# Nanobody edits against a Branchiostoma hepatic lectin-like protein

A phenylalanine on a strand, directly after a proline, is the landmark of this site on the hepatic lectin-like protein of Branchiostoma. The site also takes in a helix bearing both polar and nonpolar side chains, and several loop residues.

Target sequence: MTIIFAECTPFQGKCYSVSETPGSYDQAKQECNDRGGILAVIKDQMTQDFLLQLLSVDNKDAWIGLADEQDTGQWQWSDGTTLDSNAYTSWANDEPNGNGNCIHLWPPVGFHWDDMGCSSTTYHICQFTF

Starting nanobody (VHH) sequence: QVQLQESGGGLVQAGGSLRLSCAASRSLSIRSSMNWYRQPPGMQRELVATILANDKALYADSVKGRFTISRDRARNTVYLQMNSLKPEDTGVYYCNALELIPALLTIVEYWGQGTQVTVSS

Computed backbone of the complex, before any changes:
Amino acid sequence: MTIIFAECTPFQGKCYSVSETPGSYDQAKQECNDRGGILAVIKDQMTQDFLLQLLSVDNKDAWIGLADEQDTGQWQWSDGTTLDSNAYTSWANDEPNGNGNCIHLWPPVGFHWDDMGCSSTTYHICQFTF
Amino acid sequence: QVQLQESGGGLVQAGGSLRLSCAASRSLSIRSSMNWYRQPPGMQRELVATILANDKALYADSVKGRFTISRDRARNTVYLQMNSLKPEDTGVYYCNALELIPALLTIVEYWGQGTQVTVSS
């Protein structure tokens, strides 16, 4: 069992970790949940900038906790809240473009949000509340 | 237990500068971050600046280019240099630290008592 807090970076009352191995969205979600966390939730600019700094160390492409897994047309965060029309967003240009139902932070566009097929494999970010 | 003590607040005219200091009562762990929050009159406390464990600084959009956070680890002190102050920067400024304590498998949060900054027009 990995000691979660020895491997995470604290920010704004939470702790965040970037995975060491890539996986599908479901694998990423399960990995976070197994450690008592969730895929990262981004509701403001400072959180987005912080996660960019974490990922830029190794230039990792990473899943975050925003998805439309049931293909309902509504993006939902891993904390159960819906991305409404007035919420903070960091979509890359022309995104979401309908290519997928799961969202990752994509290095070629400055770690902005991009939609990708949920069976694709990439790294992920977990968040933990303590 | 860590005590955080802010200093450097006061009254200043718009366009002026202030430098806030926050001294910790002991060294914090290498994996700690230090933050400045502010609470404007009648509003919720908001994060203004953070200095991460690797000394990278992040800022709220409202203060980018005007405020600079820095840390002196030898003195256990974090600073907030506030330039080009505006009346909307008025508020109580709080120092905050997050310390990862691996031996206890936990993160502990510390708050200072706050220092008043008032920017007059």

Residues are numbered sequentially along each chain, not by an antibody scheme. All structures here are predicted, and each outcome comes from comparing computed interfaces rather than from measurement.

At the start, the landmark, target Phe11, touches binder Leu47 in the framework, Thr50 in CDR2 and Leu98 in CDR3. CDR2 and the adjoining framework meet the target helix, while CDR1 and CDR3 reach the target's N-terminal stretch. Each design edits the parent, meaning the best design so far.

## 1. Ser33Thr

What does the extra methyl group of Ser33Thr do in CDR1?

Result: Computed binding stays about the same, and the parent is kept.

Binder Ser33 only grazes target Pro10, whereas threonine hydrogen-bonds to that residue's backbone. A new hydrogen bond often just replaces one to water, which may be why it brings no clear benefit.

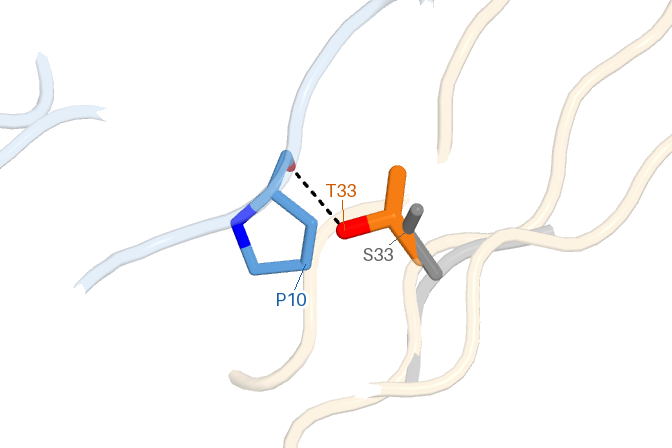
Ser33Thr beside target Pro10, with the old side chain in gray, the new one in orange and the target in blue. These views use one predicted model apiece and draw its polar contacts as dashes; the discussion ignores those that don't recur across predictions.

## 2. Arg31Phe, Leu58Phe and Ile107Val

How does the binder fare with Arg31Phe in CDR1, Leu58Phe in CDR2 and Ile107Val in CDR3?

Result: It is predicted to bind far worse, and the edits are dropped.

In the parent, Arg31 hydrogen-bonds to the backbone of target Ala6, Leu58 rests on target Asp49 and Phe50, and Ile107 lies against target Phe5, Pro10, Cys15 and Phe130. The variant cannot be placed reliably on the target, so its contacts are unknown. This design alone cannot show which edit is responsible.

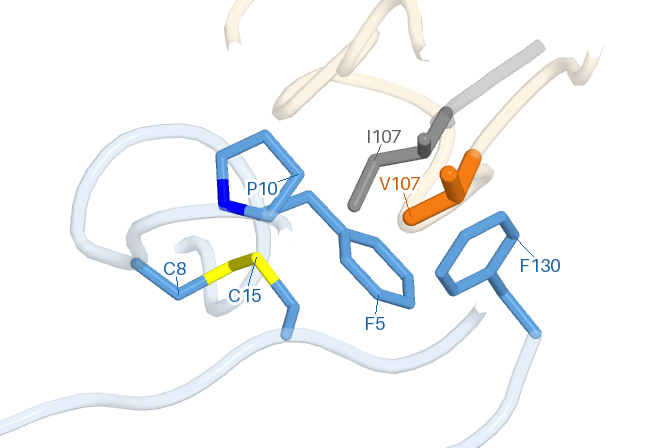
Ile107Val laid onto the parent's pose, near target Phe5, Cys8, Pro10, Cys15 and Phe130.

## 3. Ile107Leu

Does it matter where a CDR3 side chain branches, as in Ile107Leu?

Result: This design is expected to be a stronger binder and becomes the parent.

Leucine keeps target Pro10 and Phe130, leaves Phe5 and Cys15, and reaches Lys14. Nearby, binder Leu98 gains target Gly13, and binder Leu100 gains target Cys8. Isoleucine and leucine are equal in size and both nonpolar, so the gain probably comes from shape, with CDR3 settling differently against the target.

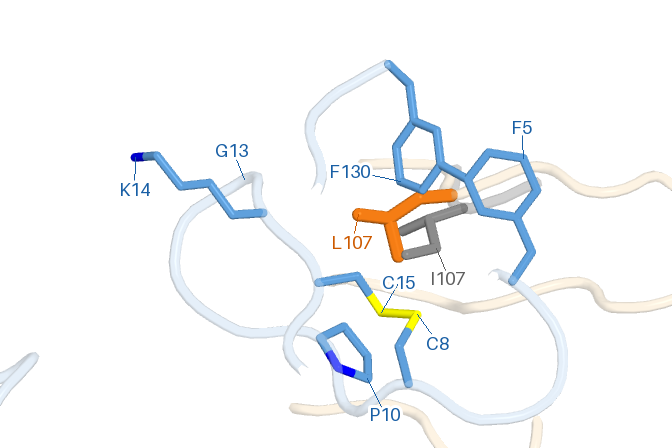
Ile107Leu among target Phe5, Pro10, Lys14, Cys15 and Phe130.

## 4. Arg31Asn

What happens when Arg31Asn replaces a long, charged CDR1 side chain with a short amide?

Result: Predicted binding is essentially unchanged, so Arg31 stays.

In this parent, the arginine hydrogen-bonds to the backbone of target Cys8. Asparagine merely brushes target Phe5 and Pro10, and binder Tyr59 and Asp61 lose their backbone hydrogen bonds to target Gln45. These bonds seem to add little here.

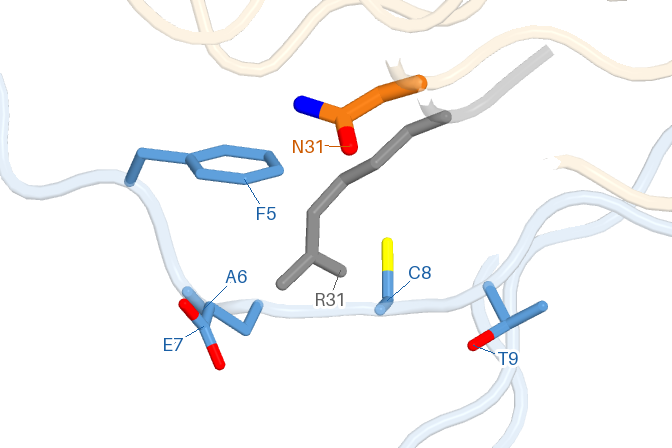
Arg31Asn beside the target stretch from Phe5 to Thr9.

## 5. Leu58Arg

What comes of placing a positive charge against the target helix with Leu58Arg in CDR2?

Result: Computed binding goes down sharply, and leucine is retained.

Binder Leu58 lies against target Asp49 and Phe50, and with arginine no dependable complex is predicted. Arginine could in principle pair with the aspartate, but binder Lys64 already does so in the starting design. A long, charged side chain is probably a poor substitute for leucine beside the ring of target Phe50.

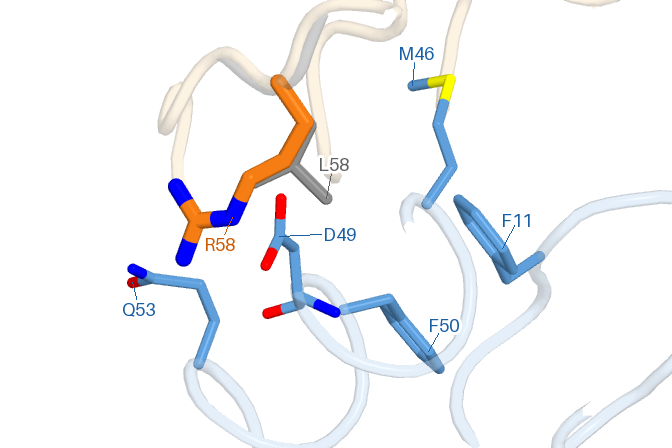
Leu58Arg superimposed on the parent's pose, with target Phe11, Met46, Asp49, Phe50 and Gln53.

## 6. Thr50Met

How does Thr50Met, a longer and more hydrophobic side chain in CDR2, affect the design?

Result: The variant is expected to be a much weaker binder and is set aside.

Binder Thr50 touches target Phe11, while the methionine variant finds no convincing position on the target. Binder Leu47 and Leu98 also flank that phenylalanine, so there may be no room for a longer side chain, even one that usually suits aromatic rings.

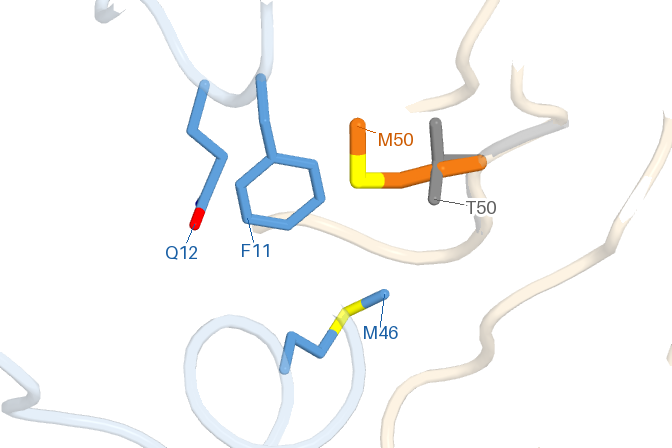
Thr50Met laid onto the parent's pose, beside target Phe11, Gln12 and Met46.

## 7. Leu100Phe

What is the effect of an aromatic ring in CDR3, introduced by Leu100Phe?

Result: Computed binding goes up, and the new parent carries Leu100Phe along with Ile107Leu.

Leucine touches target Phe5 and Cys8. Phenylalanine keeps Cys8 and exchanges Phe5 for target Cys15 and Phe130. Binder Leu105 now meets Phe130 too, and binder Leu107 meets Cys15. In CDR1, Ser33 gains a hydrogen bond to the backbone of target Pro10, while Arg31 loses its bond to target Cys8. The broad ring plausibly joins the target's cysteines and terminal phenylalanine with CDR3 in one nonpolar cluster.

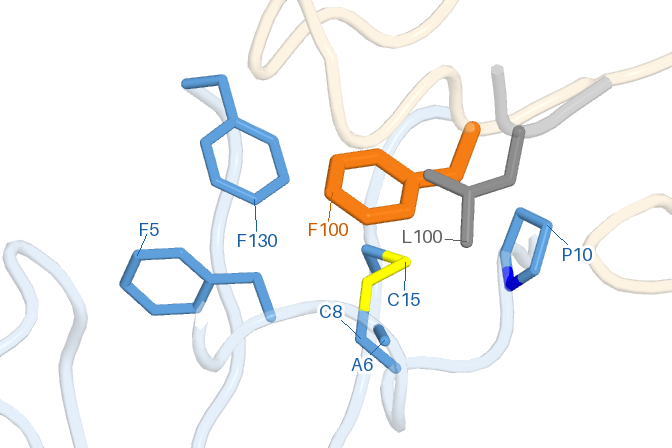
Leu100Phe with target Phe5, Cys8, Cys15 and Phe130.

## 8. Ala53Pro

Does restricting the CDR2 backbone with Ala53Pro make a difference?

Result: The design is predicted to bind about as well as the parent, which is kept.

Binder Ala53 has no lasting contact with the target, and proline reaches target Thr9. That added touch is apparently too little to matter alone.

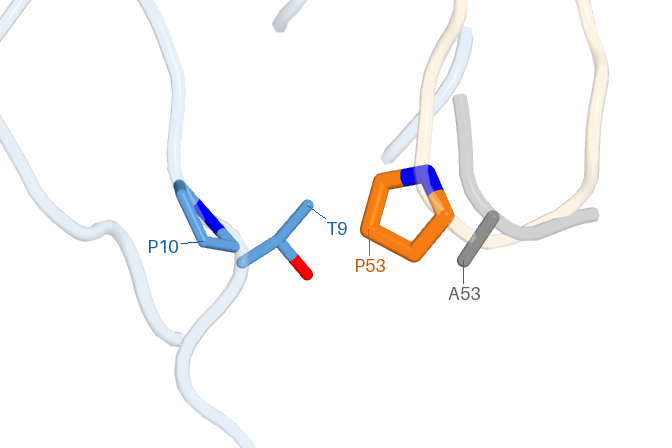
Ala53Pro next to target Thr9 and Pro10.

## 9. Asp55Gly, Lys56Val and Leu107Val

What follows when Asp55Gly and Lys56Val remove charges from CDR2 and Leu107Val shortens a CDR3 side chain?

Result: Computed binding holds roughly level, and the parent stands.

Binder position 55 makes no steady contact either way. Val56 rests on target Gln53, which Lys56 only skims. Val107 keeps target Cys15 and Phe130 and trades Lys14 for Pro10. Elsewhere, binder Leu98 exchanges target Gly13 for Phe130, binder Phe100 loses target Cys8, and binder Ser33 loses its bond to target Pro10. Gains and losses may cancel, but the edits cannot be judged separately.

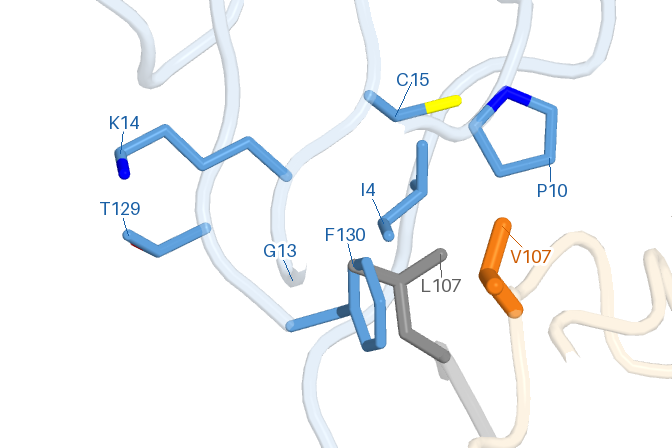
Leu107Val among target Pro10, Lys14, Cys15 and Phe130.

## 10. Ser32Gly, Leu58Arg and Leu98Phe

How do Ser32Gly in CDR1, Leu58Arg in CDR2 and Leu98Phe in CDR3 work together?

Result: The combination is predicted to bind much worse and is discarded.

In the parent, Ser32 lightly touches target Pro10, Leu58 covers target Asp49 and Phe50, and Leu98 runs along target Pro10 to Gly13. The variant has no trustworthy placement to compare. Leu58Arg alone causes a large predicted loss in design 5 and could account for this one, leaving the other edits unjudged.

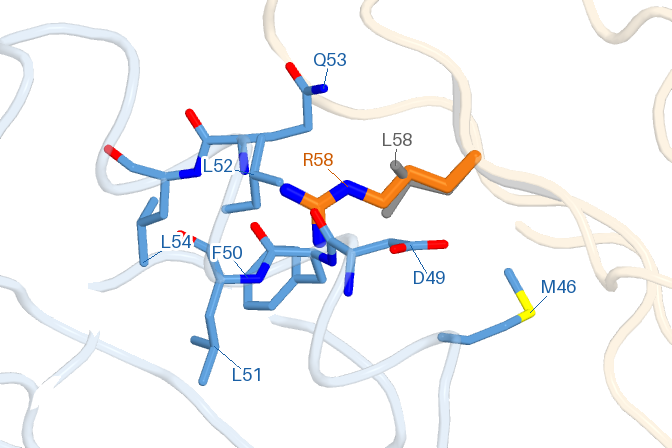
Leu58Arg overlaid on the parent's pose, near target Met46, Asp49, Phe50 and Gln53.

## 11. Arg31Asn, Ala53Pro and Lys56Val

What happens when Arg31Asn in CDR1 joins Ala53Pro and Lys56Val in CDR2?

Result: This design is predicted to bind better, and all three edits pass into the new parent.

Binder Arg31 hydrogen-bonds to the backbone of target Ala6, whereas Asn31 bonds to that of Cys8 and leans on Pro10. Binder Pro53 meets target Thr9 and Pro10, where alanine has no steady partner. Binder Val56 makes fuller contact with target Gln53 than lysine does.

Arg31Asn and Ala53Pro are each neutral alone, the former in an earlier parent, and Lys56Val appears in a neutral combination. Small gains may add up, or the edits around target Pro10 may support each other. No single edit can take the credit.

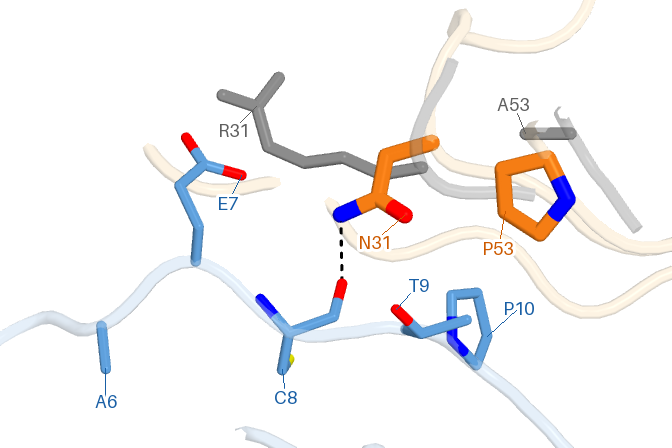
Arg31Asn and Ala53Pro along target Ala6 to Pro10.

## 12. Leu28Val

What does shortening a CDR1 side chain with Leu28Val do?

Result: Predicted binding hardly moves, and Leu28 remains.

Neither side chain holds a contact with the target. Binder Asn31 loses its bond to target Cys8, and binder Pro53 loses target Pro10, which suggests that neither contact is essential.

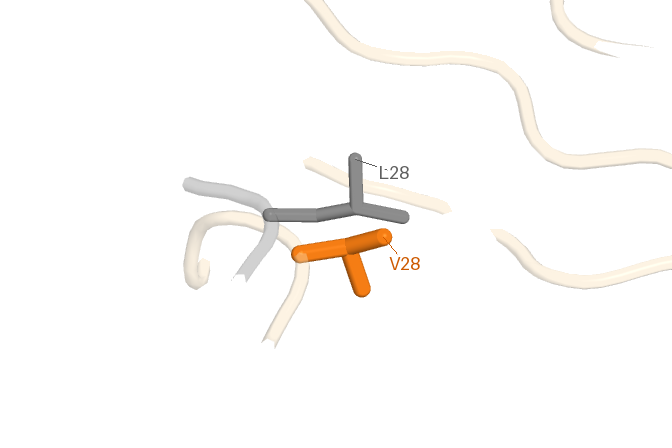
Leu28Val, with no target residue near enough to draw.

## 13. Met34Glu, Ala57Pro and Ala103Gly

How does the design respond to Met34Glu in CDR1, Ala57Pro in CDR2 and Ala103Gly in CDR3?

Result: It is expected to be about as strong a binder as the parent, and the edits are not carried forward.

None of these positions steadily touches the target before or after, which probably explains the tolerance. Binder Tyr59 gains a backbone hydrogen bond to target Gln45, and binder Leu107 replaces Leu105 against target Phe130.

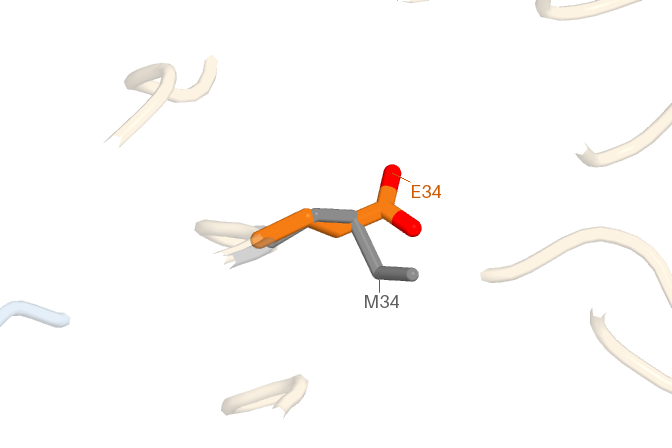
Met34Glu, with no target residue close enough to be shown.

## 14. Leu58His

What is the effect of a small, polar ring in CDR2, introduced by Leu58His?

Result: Computed binding goes down steeply, so the parent is unchanged.

Leu58 in this parent spans target Asp49, Phe50 and Gln53. With histidine, the binder's position on the target becomes uncertain. The flat, polar ring probably reproduces neither leucine's shape nor its hydrophobic surface.

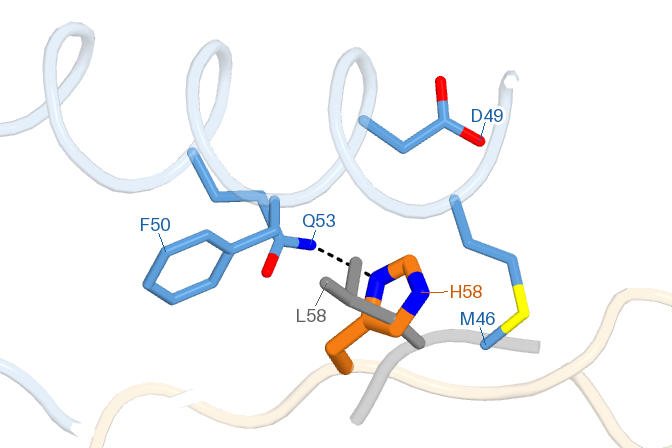
Leu58His with target Met46, Asp49, Phe50 and Gln53.

## 15. Leu58Phe

How does a nonpolar ring fare at the same position, with Leu58Phe?

Result: This variant is expected to be a far weaker binder, and Leu58 stays.

Phenylalanine still touches target Asp49, Phe50 and Gln53. However, binder Lys64 loses its salt bridge to Asp49, and binder Pro53 loses target Pro10, although binder Ser33 gains packing there. The bulkier ring may shift the binder on the helix. Together with the arginine and histidine results, this suggests that leucine's size and shape matter, and that hydrophobicity is not enough. This edit may also explain design 2.

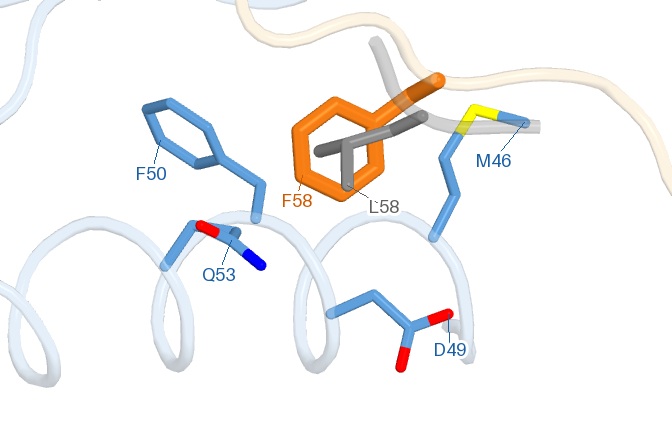
Leu58Phe against target Met46, Asp49, Phe50 and Gln53.

## The final design and what the target wants

Design 11 is the best overall and is predicted to bind far better than the starting nanobody. It carries Arg31Asn, Ala53Pro, Lys56Val, Leu100Phe and Ile107Leu.

Final sequence: QVQLQESGGGLVQAGGSLRLSCAASRSLSINSSMNWYRQPPGMQRELVATILPNDVALYADSVKGRFTISRDRARNTVYLQMNSLKPEDTGVYYCNALEFIPALLTLVEYWGQGTQVTVSS

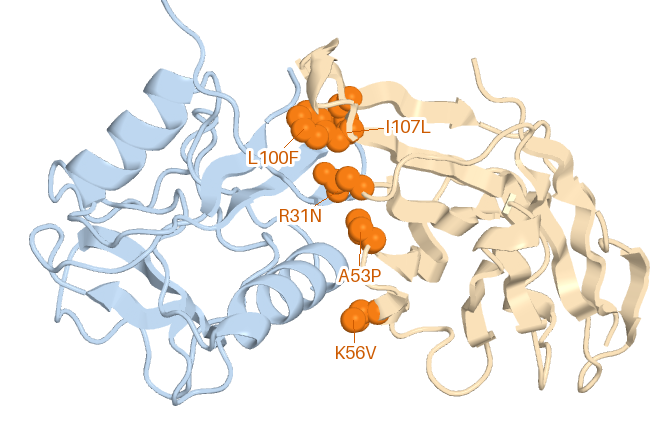
The whole final complex, with the target in pale blue, the binder in pale orange and the side chains that differ from the start as orange spheres.

The predictions favor a closely fitted, largely nonpolar interface. Binder Leu47, Thr50 and Leu98 surround target Phe11, with compact threonine preferred to methionine at 50. On the target helix, binder Leu52 and Leu58 cover Phe50, and binder Lys64 pairs with Asp49.

In CDR3, they favor an aromatic ring at 100, against target Cys8, Cys15 and Phe130, and leucine over isoleucine at 107. Binder Asn31, Pro53 and Val56 are favored as a set, placing a short amide and a proline near target Pro10 and a small hydrophobic group on target Gln53.

Edits away from the interface bring no clear predicted gain. The changes to avoid are methionine at binder position 50 and arginine, histidine or phenylalanine at 58, each of which sharply lowers computed binding.